Nanobody design against a Chryseobacterium acyl carrier protein

The target is an acyl carrier protein from an unclassified Chryseobacterium.

Target sequence: MTKQEFLAELKENLEIESEFNFDTKLQELEEWDSMTAMVLIGYVSENFDTVLTSDDIESFNTVNDIIEKIGLDKFS

Starting nanobody, numbered sequentially along the chain: QVQLVESGGGLVQAGGSLRLSCAASGRTLSGYTMAWFRQAPGKEREFVAAVDPDGRTKYADSVKGRFTISRDNAKNTVFLQMNSLKPEDTAVYYCAAVLLRRGDTPREELEYWGQGTQVTVSS

The structures and binding effects described here may be plausible, but all are computed predictions and none is a measurement.

The first variant, K58Y in the binder's CDR2, leaves predicted affinity about the same. Lys58 forms a salt bridge with target Glu15 and lies against target Met35 and Val39, whereas tyrosine keeps only the Val39 contact. The pose shifts, and binder Thr33 gains a hydrogen bond to target Ser34, so rearrangement may offset the lost charge pair. The starting sequence remains the working design.

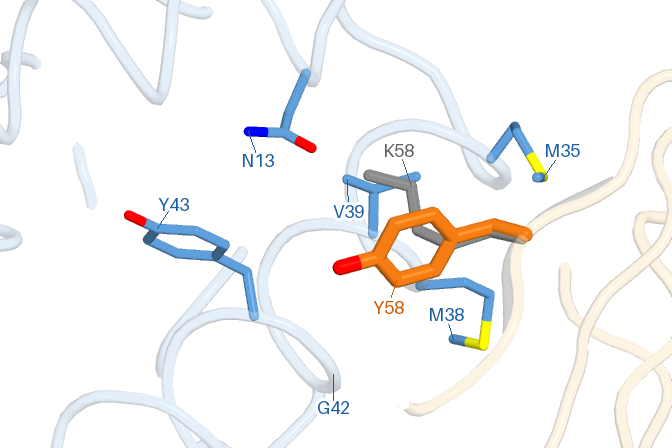
K58Y near target Met35 and Val39, with the old binder laid onto the new pose, the old side chain gray, the new one orange and target residues blue. Dashes in these pictures mark polar contacts in a single prediction; the discussion ignores those that don't recur across predictions.

T33M, in CDR1, is strongly disfavored by the calculation. The short Thr33 sits against target Ser34 and Met38, and with methionine in its place the complex cannot be modelled with confidence. A long side chain probably lacks room so close to this helix. Threonine stays.

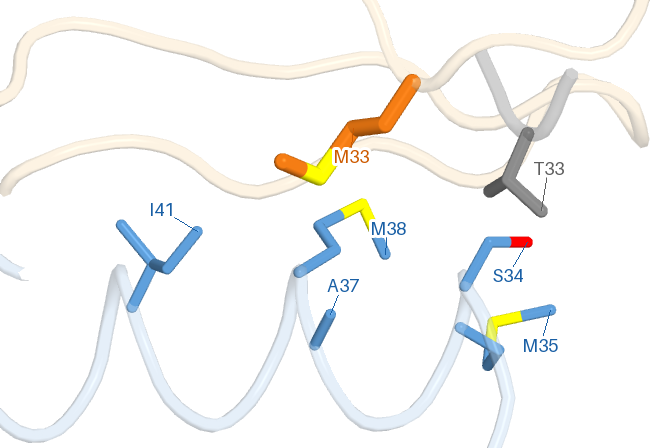
T33M with target Ser34, Met35 and Met38.

With R102S in CDR3, the ranking is essentially unchanged. Arginine and serine both only graze target Glu58, suggesting that the positive charge contributes little here. The substitution is not carried forward.

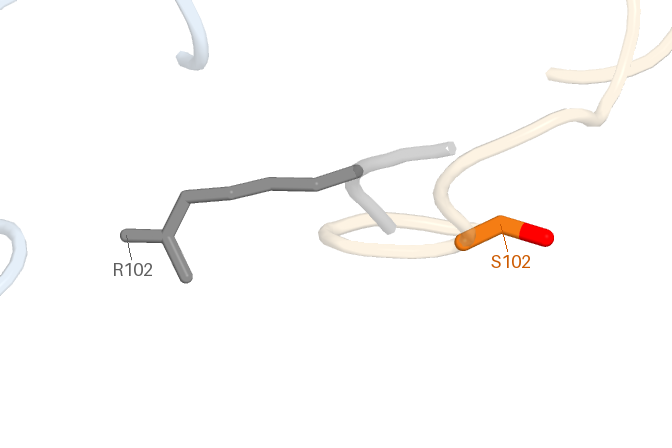
R102S, with the old binder laid onto the new pose and no target residue close enough to draw.

Combining V51P in CDR2 with R102I in CDR3 is predicted to be very damaging. Val51 and Arg102 make only marginal contact, with target Met35 and Glu58 respectively, yet the variant has no reliable pose. Proline could distort the strand leading into CDR2, but its effect cannot be separated from that of the isoleucine. Both are dropped.

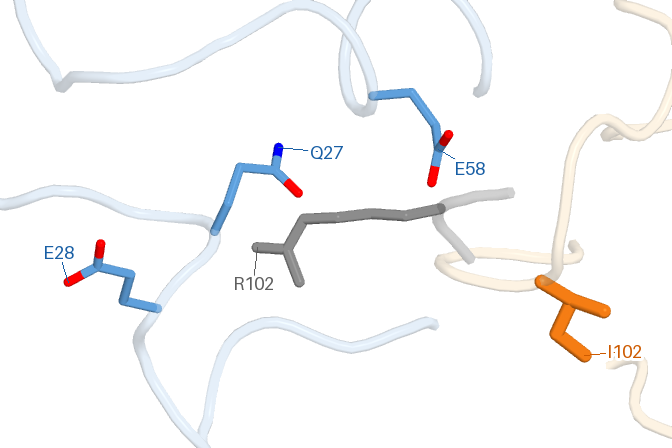
R102I near target Gln27, Glu28 and Glu58, with the variant laid onto the earlier pose.

E109K, in CDR3, gives a higher predicted affinity. Neither residue touches the target consistently, but binder Arg102 gains a hydrogen bond to the backbone of target Trp32. The charge reversal may suit this acidic target or alter how the loop settles, and either explanation is indirect. Lys109 enters the working design.

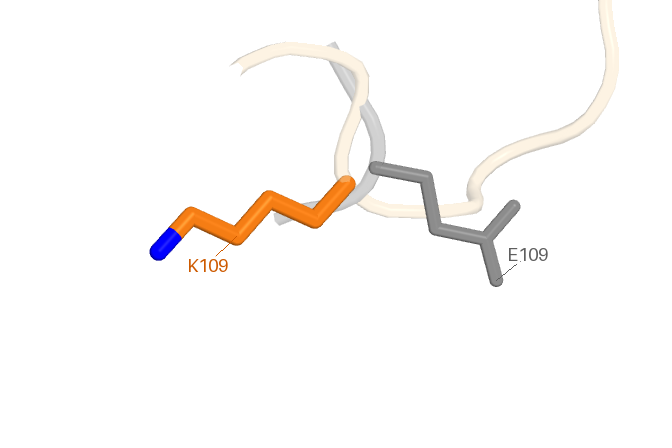
E109K, with no target residue close enough to draw.

The modelled interaction gets much weaker with A50L in CDR2. Ala50 rests against target Met35, and leucine extends to Met38 as well. However, binder Phe47 loses its own contact with Met38, and binder Glu44 loses target Ser45. The larger side chain seems to crowd a space that the target's methionines already fill, so alanine is kept.

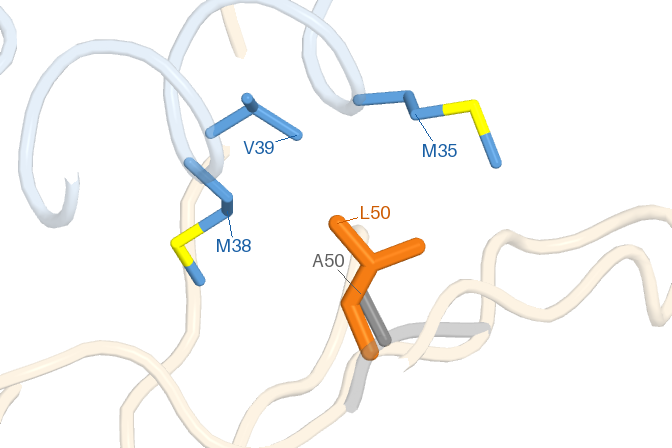
A50L with target Met35, Met38 and Val39.

K58F, in CDR2, ranks far worse than the working design. Lysine lies along target Met35, while the phenylalanine variant yields no trustworthy placement. Ring size alone is an unlikely cause, since tyrosine is tolerated in the starting sequence. The missing hydroxyl or the changed background could matter, but the contacts do not settle this. Lys58 remains.

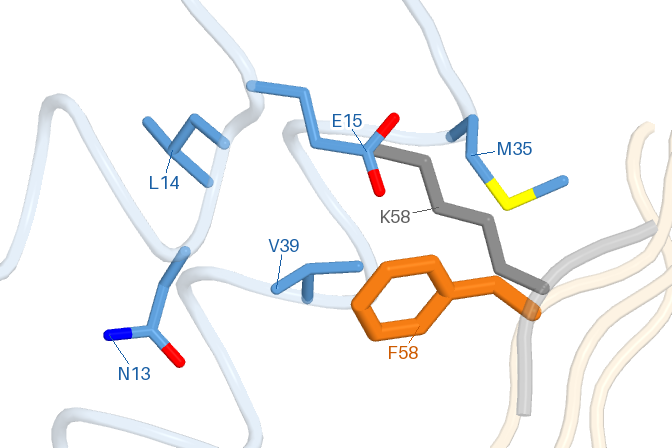
K58F with target Glu15, Met35 and Val39.

For T33L in CDR1, predicted affinity is much lower. In the working design, Thr33 nestles against target Ser34, Met35 and Met38, and leucine leaves the pose uncertain, as methionine does. Together these variants suggest that the site cannot take a larger hydrophobic group, needs the hydroxyl, or both. The substitution is discarded.

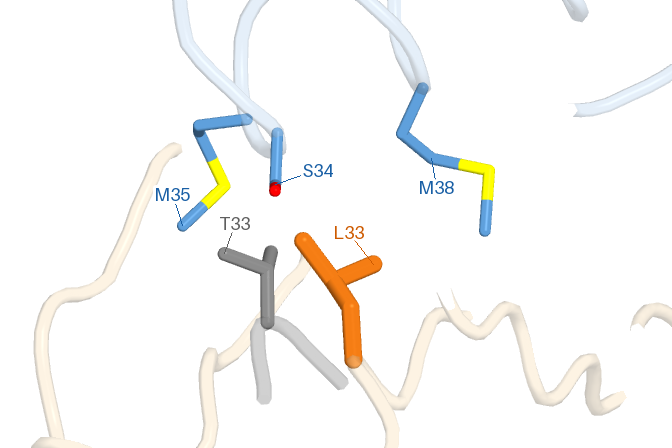
T33L with target Ser34, Met35 and Met38.

V98L, in CDR3, is favored by the calculation. Valine packs only against target Met38, while leucine also reaches Ala37 and Ser54, although binder Thr33 gives up its contact with Met38. The extra carbon appears to let the side chain span two target helices and cover more surface. Leu98 joins Lys109 in the working design.

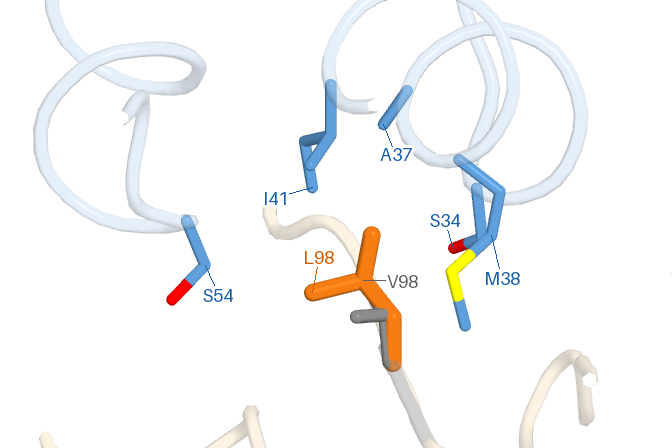
V98L with target Ala37, Met38 and Ser54.

A96Q, at the base of CDR3, is predicted to be highly damaging. Alanine scarcely reaches target Met38, whereas glutamine presses against it. Some neighboring contacts are gained, but binder Leu98 loses target Ala37 and Ser54, and binder Arg101 loses its backbone hydrogen bond to target Glu58. A longer, polar side chain in this nonpolar spot probably displaces CDR3. Ala96 is retained.

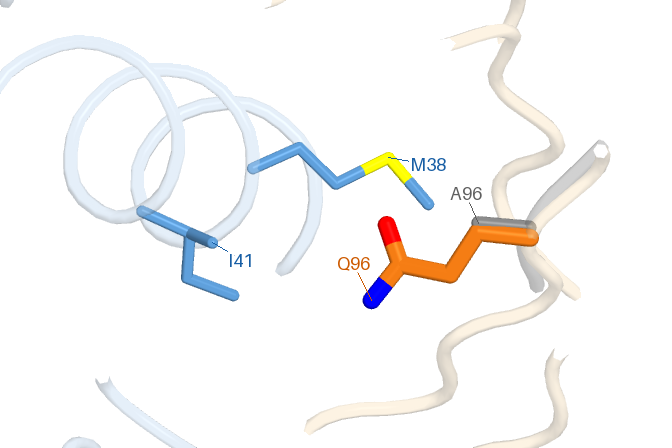
A96Q with target Met38 and Ile41.

With K58S in CDR2, the modelled interaction gets weaker. By this stage Lys58 no longer shows a salt bridge to target Glu15, and both lysine and serine contact target Met35, so the contacts do not explain the decline. Serine may simply cover less of the methionine. The working design keeps lysine.

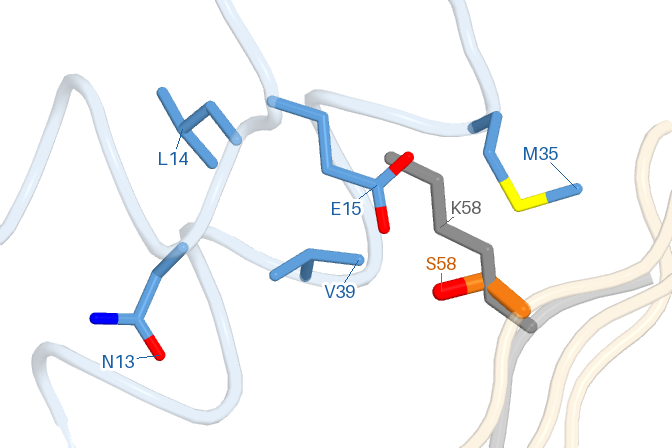
K58S with target Glu15, Met35 and Val39.

R56L, also in CDR2, is predicted to be tolerated, with no clear gain or loss. Arginine pairs with target Asp33 and packs against target Met35. Leucine cannot form the salt bridge and only brushes Met35, which binder Asp52 also ceases to contact. The charge pair thus seems dispensable, perhaps because it is exposed to water. Arg56 is left in place.

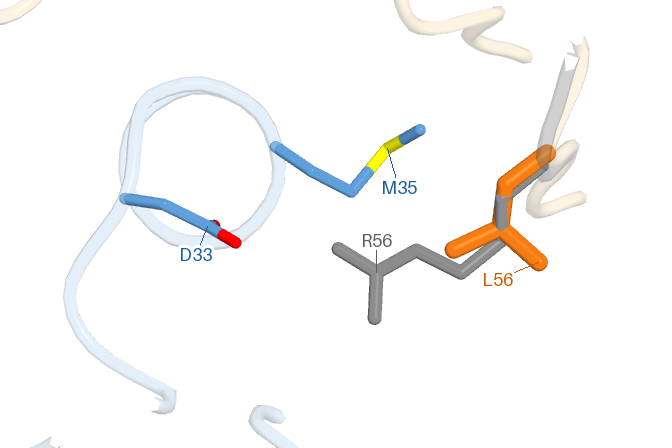
R56L with target Asp33 and Met35.

The calculation strongly disfavors K58G in CDR2. Glycine all but loses the contact that lysine makes with target Met35. Binder Thr33 also loses Met35, and in CDR3, Leu100 loses target Glu58 and Arg102 loses a hydrogen bond to the backbone of target Leu29. Removing the side chain may both uncover the methionine and loosen the binder's backbone. Lysine again stays.

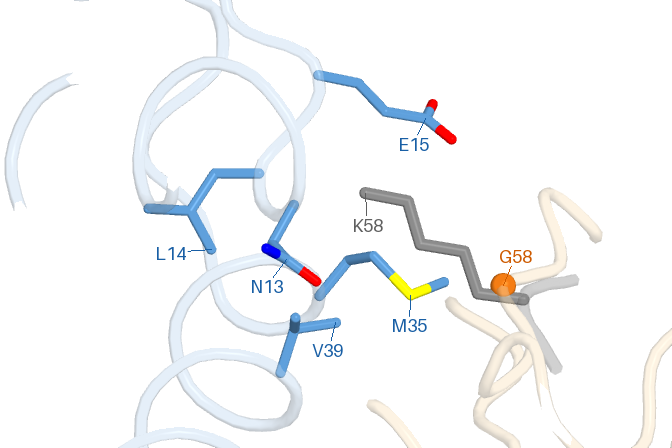
K58G with target Glu15, Met35 and Val39.

The CDR3 pair L99R and P106S ranks better. Position 99 only skims target Ser34 and Glu58 with either side chain, and position 106 has no stable target contact before or after. Elsewhere in the binder, Thr33 gains a hydrogen bond to target Ser34, Leu98 packs against that serine, and Phe37 reaches target Gly42. Binder Leu100 loses its backbone hydrogen bond to Ser34 and its contact with target Ile57. Added positive charge or a reshaped loop could be responsible, and neither substitution can be credited alone. Both pass into the working design.

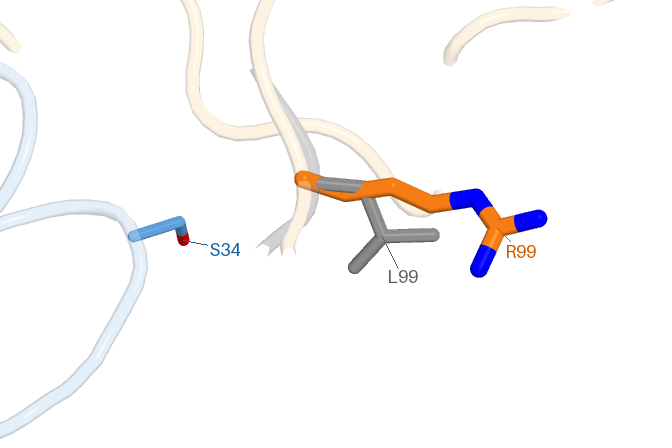
L99R with target Ser34.

T33A in CDR1 together with R101F in CDR3 gives a far lower predicted affinity. Alanine still touches target Ser34 but lacks threonine's hydrogen bond to it and its contact with target Met35. Phenylalanine preserves the backbone hydrogen bond from position 101 to target Glu58, while removing a positive charge near that acidic residue. The visible losses are at position 33, though either substitution could contribute. Neither is adopted.

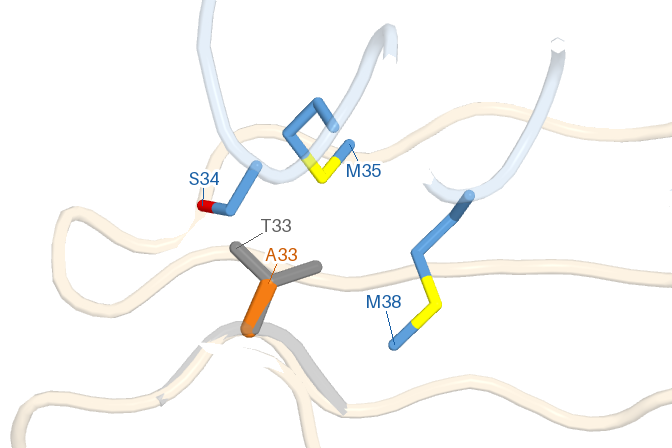
T33A with target Ser34, Met35 and Met38.

L110M, in CDR3, makes no appreciable difference to the modelled interaction. Leucine lightly touches target Ser54, methionine also grazes target Glu58, and binder Arg101 gains packing against Glu58. These peripheral contacts seem too slight to matter, and Leu110 stays.

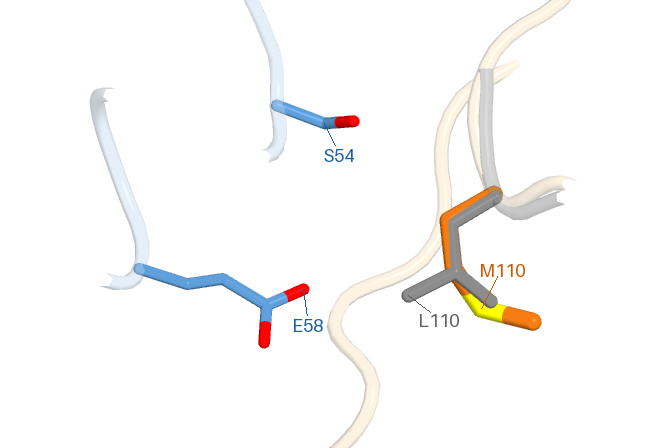
L110M with target Ser54 and Glu58.

The best design overall carries V98L, L99R, P106S and E109K, all in CDR3. It ranks far better than the starting nanobody, and its interface is predicted with confidence.

Final sequence: QVQLVESGGGLVQAGGSLRLSCAASGRTLSGYTMAWFRQAPGKEREFVAAVDPDGRTKYADSVKGRFTISRDNAKNTVFLQMNSLKPEDTAVYYCAALRLRRGDTSREKLEYWGQGTQVTVSS

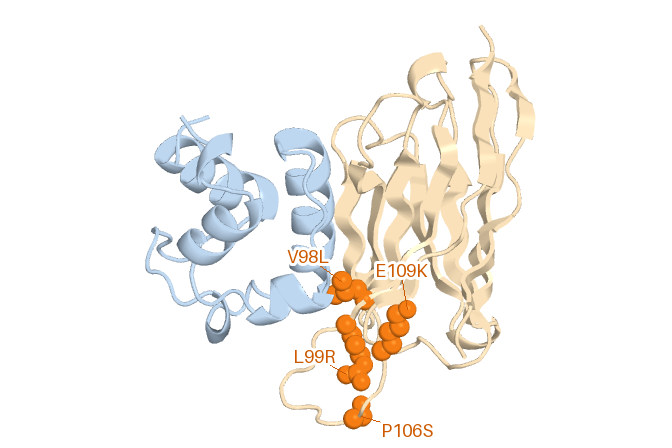
The final complex, with the target pale blue, the binder pale orange and side chains that differ from the start as orange spheres.

On this target, the predictions favor a close fit around the helix bearing Ser34, Met35 and Met38. Target Met38 is enclosed by the binder's nonpolar Ala35, Phe37, Phe47 and Leu98, with leucine preferred to valine at 98, apparently for its longer reach. Target Met35 is covered by binder Thr33, Ala50, Asp52 and Lys58. The calculation prefers a small hydroxyl-bearing residue at binder position 33, alanine at 50 and 96, and a long side chain with a polar end at 58, where lysine serves and tyrosine is tolerated in the starting background.

Around this core, binder Leu100 packs against target Asp33, Ser34 and Glu58. Binder Arg45, Arg101, Arg102 and Glu111 make hydrogen bonds to target Ser45, Glu58, Trp32 and Ser54, respectively. Most of these positions, like the nonpolar framework contacts, are not tested individually. More positive charge in CDR3 accompanies two of the predicted gains, although the arginines at 56 and 102 can each be replaced without clear cost in the backgrounds tried. The predictions argue against added bulk at binder positions 33, 50 and 96, and against glycine, serine or phenylalanine at 58. They favor filling space beside the target's methionines only where the neighboring contacts can largely stay in place.